The target was a Cro/CI family transcriptional regulator: MEELRIYLNALSLEQQHIFAKACGTSLGYLRKAISKDQKLGAELCVCIELISDKAISRKHLRPYDWKNIWLELMPD

The starting antibody Fv, with heavy (H:) and light (L:) chains each numbered sequentially, was: VH: QITLKESGPTLVKPTQTLTLTCTFSGFSLARSYGSESWIRQPPGKALEWLASIDFFDIKYYNPSLKSRLTVTKDTSKNQVVLTMTNMDPVDTATYYCARGLGRVFHYWGQGTLVTVSS VL: DIQMTQSPSSLSTSVGDRVTITCRASQDITNDLAWYQQKPGKAPKLLIYDASRLQSGVASRFSGSGSGTDFTFTISSLQPEDVATYFCQQDLKYPLTFGQGTKLEIK

Modelled complex:
Amino acid sequence: MEELRIYLNALSLEQQHIFAKACGTSLGYLRKAISKDQKLGAELCVCIELISDKAISRKHLRPYDWKNIWLELMPD
Amino acid sequence: QITLKESGPTLVKPTQTLTLTCTFSGFSLARSYGSESWIRQPPGKALEWLASIDFFDIKYYNPSLKSRLTVTKDTSKNQVVLTMTNMDPVDTATYYCARGLGRVFHYWGQGTLVTVSS
Amino acid sequence: DIQMTQSPSSLSTSVGDRVTITCRASQDITNDLAWYQQKPGKAPKLLIYDASRLQSGVASRFSGSGSGTDFTFTISSLQPEDVATYFCQQDLKYPLTFGQGTKLEIK
């Protein structure tokens, strides 16, 4: 969640809204989730990784259970 | 069909500033997520990543060269520009622009050889 | 910075042979590794991403495996058009770094 906070803070306010909309959510929701350290849904984590061009990893958004969600990312 | 083309000088003198432009065709920088990057390759040597700029204008630089590099994007011209100051003969290389998602490079320009000599 | 070390630096084999190239990262990069082919005078071409996933339009004789620090690139049956230099690249964190390359030739 800290990586997401840092990434958003590097954007202009307009770009922060564009980022959130592109991820299928709102800036208000993302800011609340960051403040509360809330676990984001798996689909939203994938969208955040895609839209940030890997600046924010889904593995870091879901550090405790990403291996159980994204089996394709597991080492062989 | 997406194409990238590097343009700029092929010969520069030591201490001069190099400016390279990458022009994109077949897709819009203004509407496409991902990153645009500059990578160089000295003759017979490994590729070296220089800089990247993403859709949101967030810029990343190779820290060994950070003080010498500037990357900018002009979406109205569909171009990305690299500026590299204080050129030295060791900077002689083929310079590529590239574009991709997930920090891999799906599309490359043909490259331009830049020779730095007196 | 994450250092990428390839082995061998050059390789000469026969058409139809199995080719194996290795890449080692100086730290754990999970599966954040790509493989590129570069023919003389040409830009690199992406073959494999996420260590093992074949890029669209790439021949099925190319494959990749590995995770963590040790990665392998394989050509199952070498073809004449596969003469090139092959590079690995880590895509986990900036600065993005490449292996030094493996030059592949036909005997």

All structures were computed models, and all binding outcomes were predicted from them rather than measured.

Step 1 combined H:Y33→M and H:G34→R. H:Y33 had rested against target A22 and I51, and H:G34 had grazed target D53. Under these changes, predicted affinity fell far below that of the starting design, which remained the current lead. No reliable complex emerged. Arginine may have been too bulky, or the aromatic ring may have been needed.

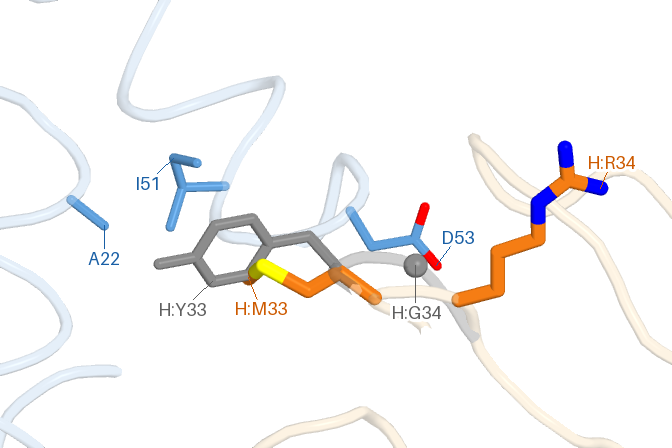
H:Y33→M and H:G34→R with target A22, I51 and D53, showing old side chains in gray, new ones in orange and target residues in blue. Here and below, any dashes link polar atoms that lie close in one sampled model; the discussion ignores those that don't recur across predictions.

Step 2 paired H:R103→E with L:L92→V. H:R103 had lain along target K54 and hydrogen-bonded to its backbone, while L:L92 had only brushed that lysine. Once these were introduced, the modeled interaction weakened sharply. The binder's placement was uncertain, but an opposite charge near K54 apparently could not compensate for what was removed.

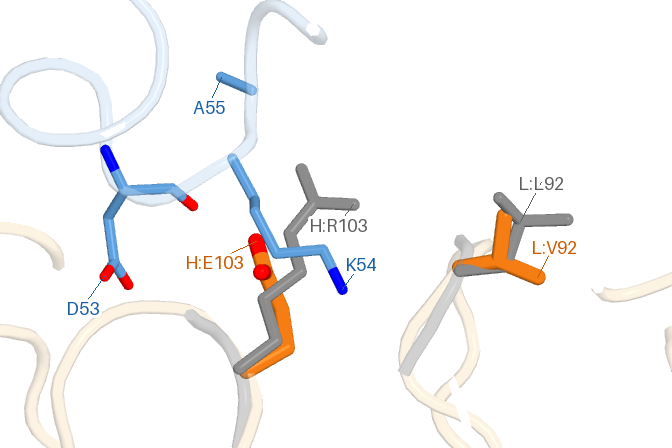
H:R103→E and L:L92→V, overlaid on the earlier pose, with target D53, K54 and A55.

Step 3 introduced H:G102→D and H:R103→W. The H:G102 backbone had hydrogen-bonded to target D53, next to the contact between H:R103 and target K54. The variant was predicted to bind far less well than the current lead and could not be placed reliably. Repulsion between aspartate and D53, or loss of the arginine, could have been responsible.

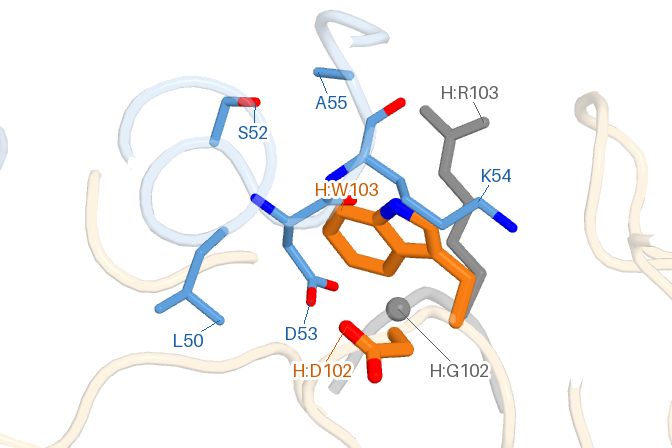
H:G102→D and H:R103→W, overlaid on the earlier pose, with target L50 and S52 to A55.

Step 4 made H:G100→Y and L:D32→L. H:G100 had skimmed target D53, and L:D32 had formed salt bridges with target K54 and K59. In the prediction, the pair appeared to compromise binding severely. No dependable geometry resulted, though leucine could not have kept the charge pairing and tyrosine may have crowded the interface.

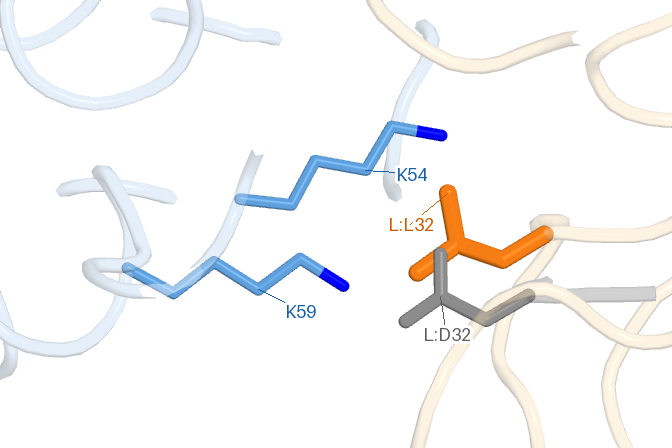
L:D32→L with target K54 and K59.

Step 5 tested H:F56→L with L:D91→E. H:F56 had nestled among target L11, Q15, I18, F19 and I51, its backbone hydrogen-bonded to Q15. L:D91 had held target K54 through a salt bridge and a backbone hydrogen bond. Under these changes, computed affinity went down. The new contacts were unresolved, but leucine may have covered the largely hydrophobic patch less fully.

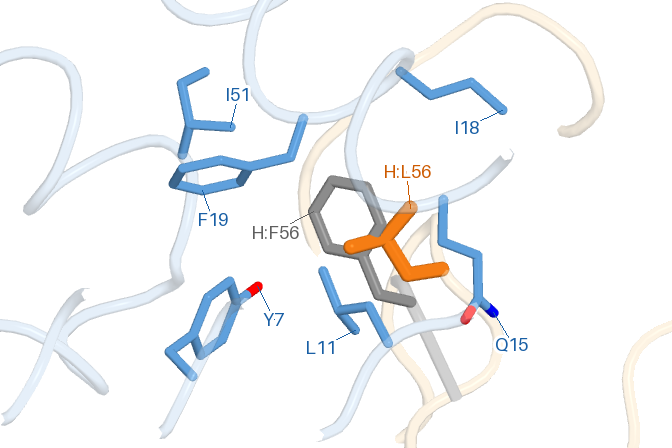
H:F56→L with target L11, Q15, I18, F19 and I51.

Step 6 combined H:D54→I and H:F56→G, replacing an aspartate hydrogen-bonded to target Y7 and the ring on the hydrophobic patch. With both in place, the predicted interaction weakened. Although no trustworthy pose was obtained, isoleucine lacks a polar group for Y7 and glycine has no side chain to bury, so either could have contributed.

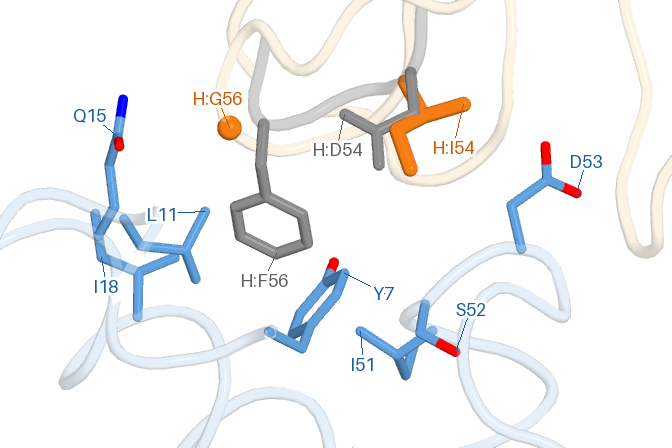
H:D54→I and H:F56→G with target Y7, L11, Q15, I18 and I51.

Step 7 paired H:D54→E with L:T30→D, at positions that had hydrogen-bonded to target Y7 and K59, respectively. This binder was expected to hold the target much more weakly than the current lead. Its orientation was uncertain, and the earlier contacts offered no clear explanation, since both new side chains could accept hydrogen bonds.

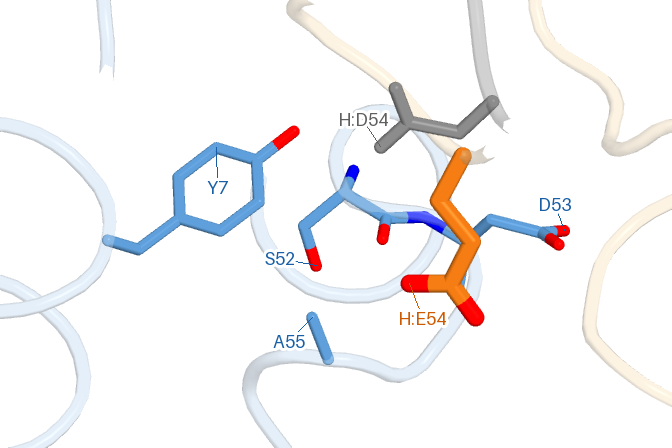
H:D54→E, overlaid on the earlier pose, with target Y7, S52, D53 and A55.

Step 8 made H:F56→Y alone, adding a hydroxyl to the ring that contacted target L11, Q15, I18, F19 and I51. In the model, this appeared to impair binding greatly, leaving no well-defined complex. The patch probably could not accommodate the added length or polarity.

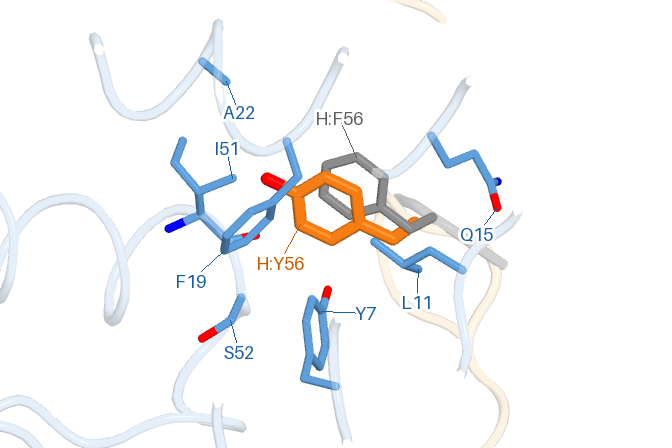
H:F56→Y, overlaid on the earlier pose, with target L11, Q15, F19 and I51.

Step 9 introduced H:S35→F and H:F56→M. The serine had hydrogen-bonded to target D53, and the phenylalanine had covered the hydrophobic patch. Under these changes, predicted affinity dropped steeply, and the pose was unreliable. A bulky nonpolar group beside D53, a flexible chain replacing the ring, or both may have been at fault.

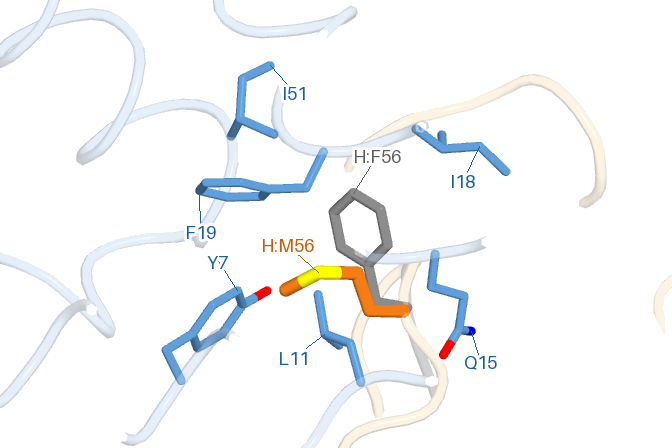
H:F56→M, overlaid on the earlier pose, with target L11, Q15, I18, F19 and I51.

Step 10 tested H:G34→N, at the edge of target D53, with H:F56→V on the hydrophobic patch. Once these were introduced, the computed interaction became far weaker. Contacts could not be assigned, but valine was plausibly too short for the patch, and position H:34 may have had little room for a side chain.

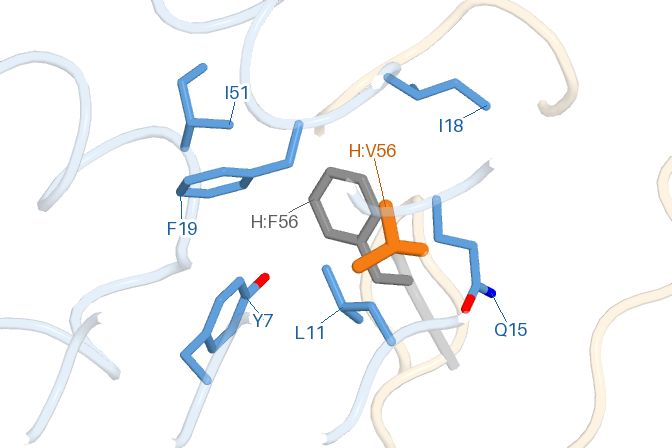
H:F56→V with target L11, Q15, I18, F19 and I51.

Step 11 made L:D91→N, neutralizing the residue that had engaged target K54 by salt bridge and backbone hydrogen bond. The variant was predicted to bind better than the starting design and became the current lead. L:N91 only grazed K54. Elsewhere, L:T30 and L:D32 lost their bonds to target K59, and L:S67 left target P75. These losses did not explain the gain.

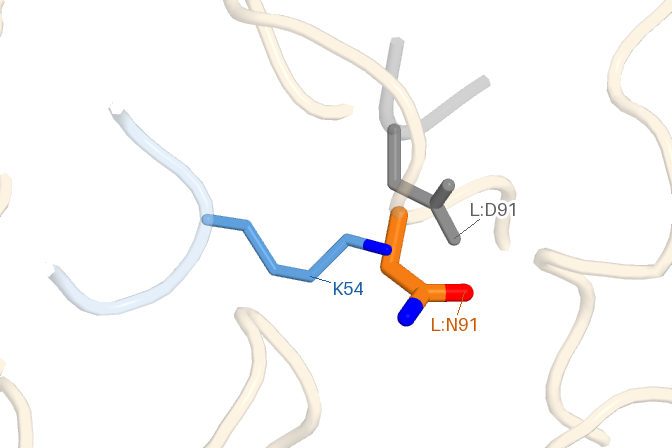
L:D91→N with target K54.

Step 12 added L:L92→M and L:Y94→F, whose original residues had lightly touched target K54 and D53, respectively. The pair appeared neutral in the prediction and was not kept. L:M92 remained marginal, and L:F94 made no stable contact. L:T30 regained its hydrogen bond to target K59, while L:S67 traded a hydrogen bond to the target M74 backbone for packing against P75. Both changed positions seemed peripheral.

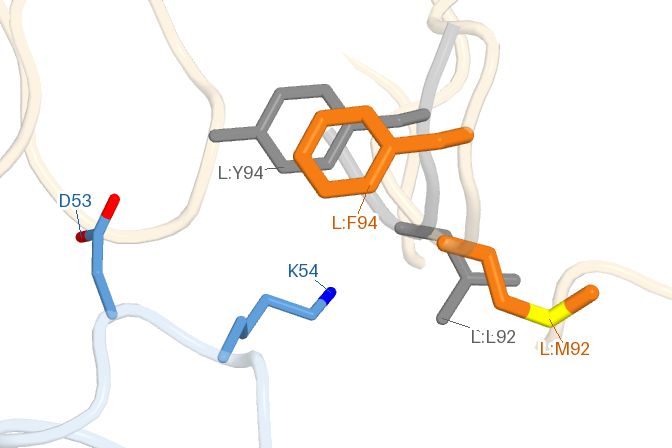
L:L92→M and L:Y94→F with target D53 and K54.

Step 13 combined H:Y33→F and H:G102→K. The tyrosine had lain against target A22 and I51, and the glycine backbone had bonded to target D53. With these introduced, the modeled interaction strengthened, and both were carried forward. H:F33 preserved the packing. H:K102 kept the backbone bond, stretched along target E49, L50 and K54, and formed a salt bridge with E49, despite the like charge of target R58 nearby. H:L101 also met L50, and the L:N91 backbone bonded to K54. The lysine's contacts offered a likely explanation, although neither change was tested alone.

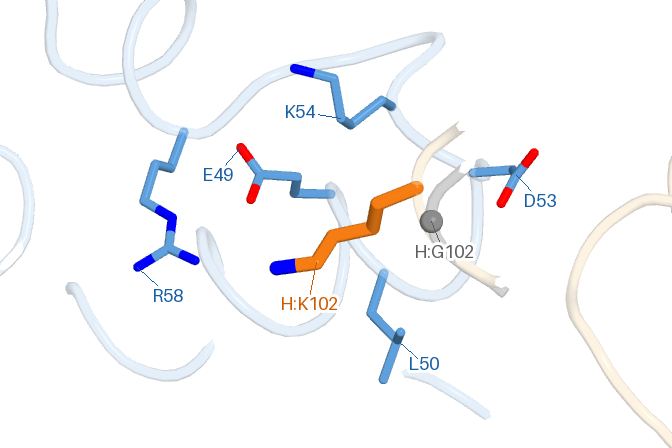
H:G102→K with target E49, L50, D53, K54 and R58.

Step 14 tested H:D54→E alone. In the current lead, the aspartate only brushed target Y7 and S52. Under this change, predicted affinity held steady, and the lead was retained. H:E54 hydrogen-bonded to Y7, a gain perhaps offset by the cost of ordering a longer side chain. This tolerance cast suspicion on L:T30→D in step 7, although the background had differed.

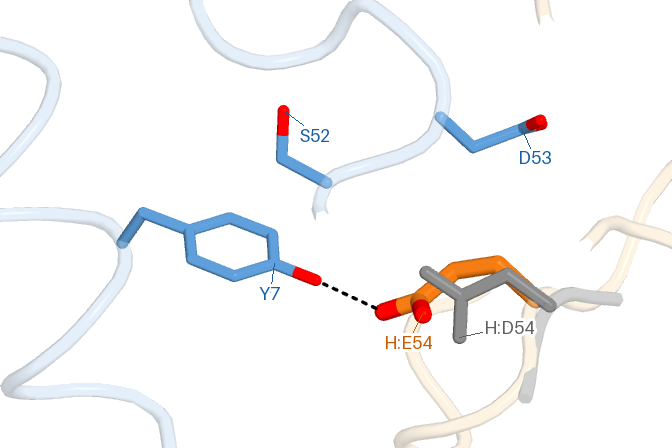
H:D54→E with target Y7, S52 and D53.

Step 15 paired H:D54→E with L:Y94→P. The aspartate had made glancing contact with target Y7 and S52, as had the tyrosine with target D53. This binder was predicted to hold the target better than the current lead and replaced it. H:E54 again bonded to Y7, and L:P94 had no persistent target contact. H:L101 left target L50, and H:R103 lost a hydrogen bond to the D53 backbone. Given step 14, the gain probably required proline. The contacts did not show why, though it may have stiffened its loop.

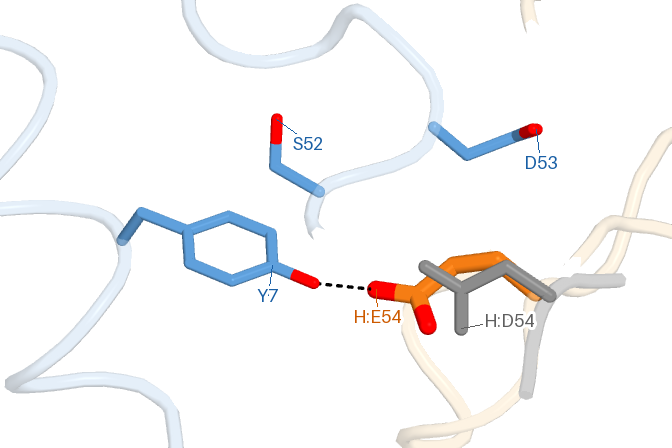
H:D54→E with target Y7, S52 and D53.

Step 16 made H:E54→D and L:L92→Q. The glutamate had bonded to target Y7, and the leucine had skimmed target K54 and K59. In the prediction, the changes appeared neutral, and they were not adopted. H:D54 merely grazed target Y7 and S52, L:Q92 stayed marginal, and L:N91 lost its backbone bond to K54. The lost hydrogen bonds thus seemed to contribute little.

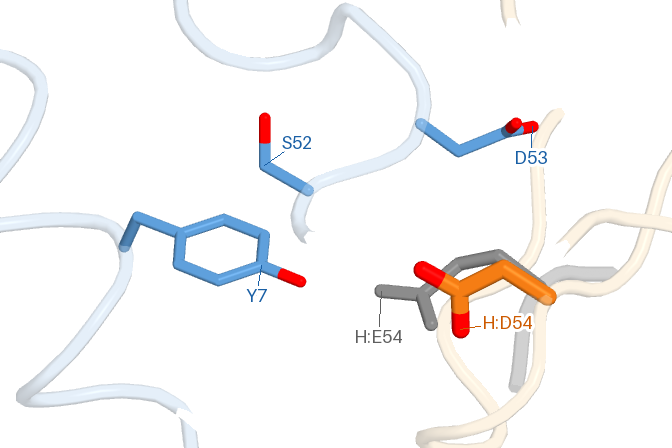
H:E54→D with target Y7, S52 and D53.

The best design, from step 15, carried H:Y33→F, H:D54→E, H:G102→K, L:D91→N and L:Y94→P: VH: QITLKESGPTLVKPTQTLTLTCTFSGFSLARSFGSESWIRQPPGKALEWLASIEFFDIKYYNPSLKSRLTVTKDTSKNQVVLTMTNMDPVDTATYYCARGLKRVFHYWGQGTLVTVSS VL: DIQMTQSPSSLSTSVGDRVTITCRASQDITNDLAWYQQKPGKAPKLLIYDASRLQSGVASRFSGSGSGTDFTFTISSLQPEDVATYFCQQNLKPPLTFGQGTKLEIK

It was predicted to bind far better than the starting design, and its interface was modeled with moderate confidence.

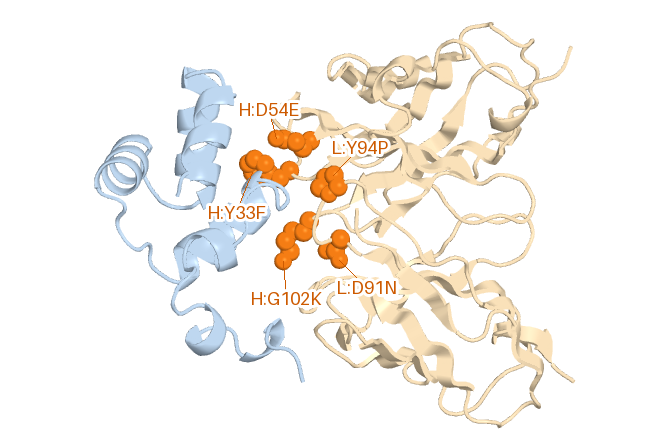
The final complex, with the target pale blue, the binder pale orange and side chains differing from the start as orange spheres.

Overall, the predictions favored nonpolar rings against the target's helices: phenylalanine at H:56 on L11, Q15, I18, F19 and I51, and an aromatic residue at H:33 on A22 and I51. Around the target's D53 and K54 loop they favored polar partners, with H:S35 bonded to D53, H:R103 along K54, acidic L:D32 paired with K54, and lysine at H:102 reaching helical E49. Asparagine was preferred to aspartate at L:91, and proline probably helped at L:94. Either acid served at H:54 in the later leads, where L:92 also accepted methionine or glutamine. The clearest change to avoid was tyrosine at H:56. On the weaker evidence of paired changes, the predictions also disfavored the other replacements tried at H:56, larger residues at H:34, H:35 or H:100, aspartate at L:30, and loss of H:R103 or L:D32.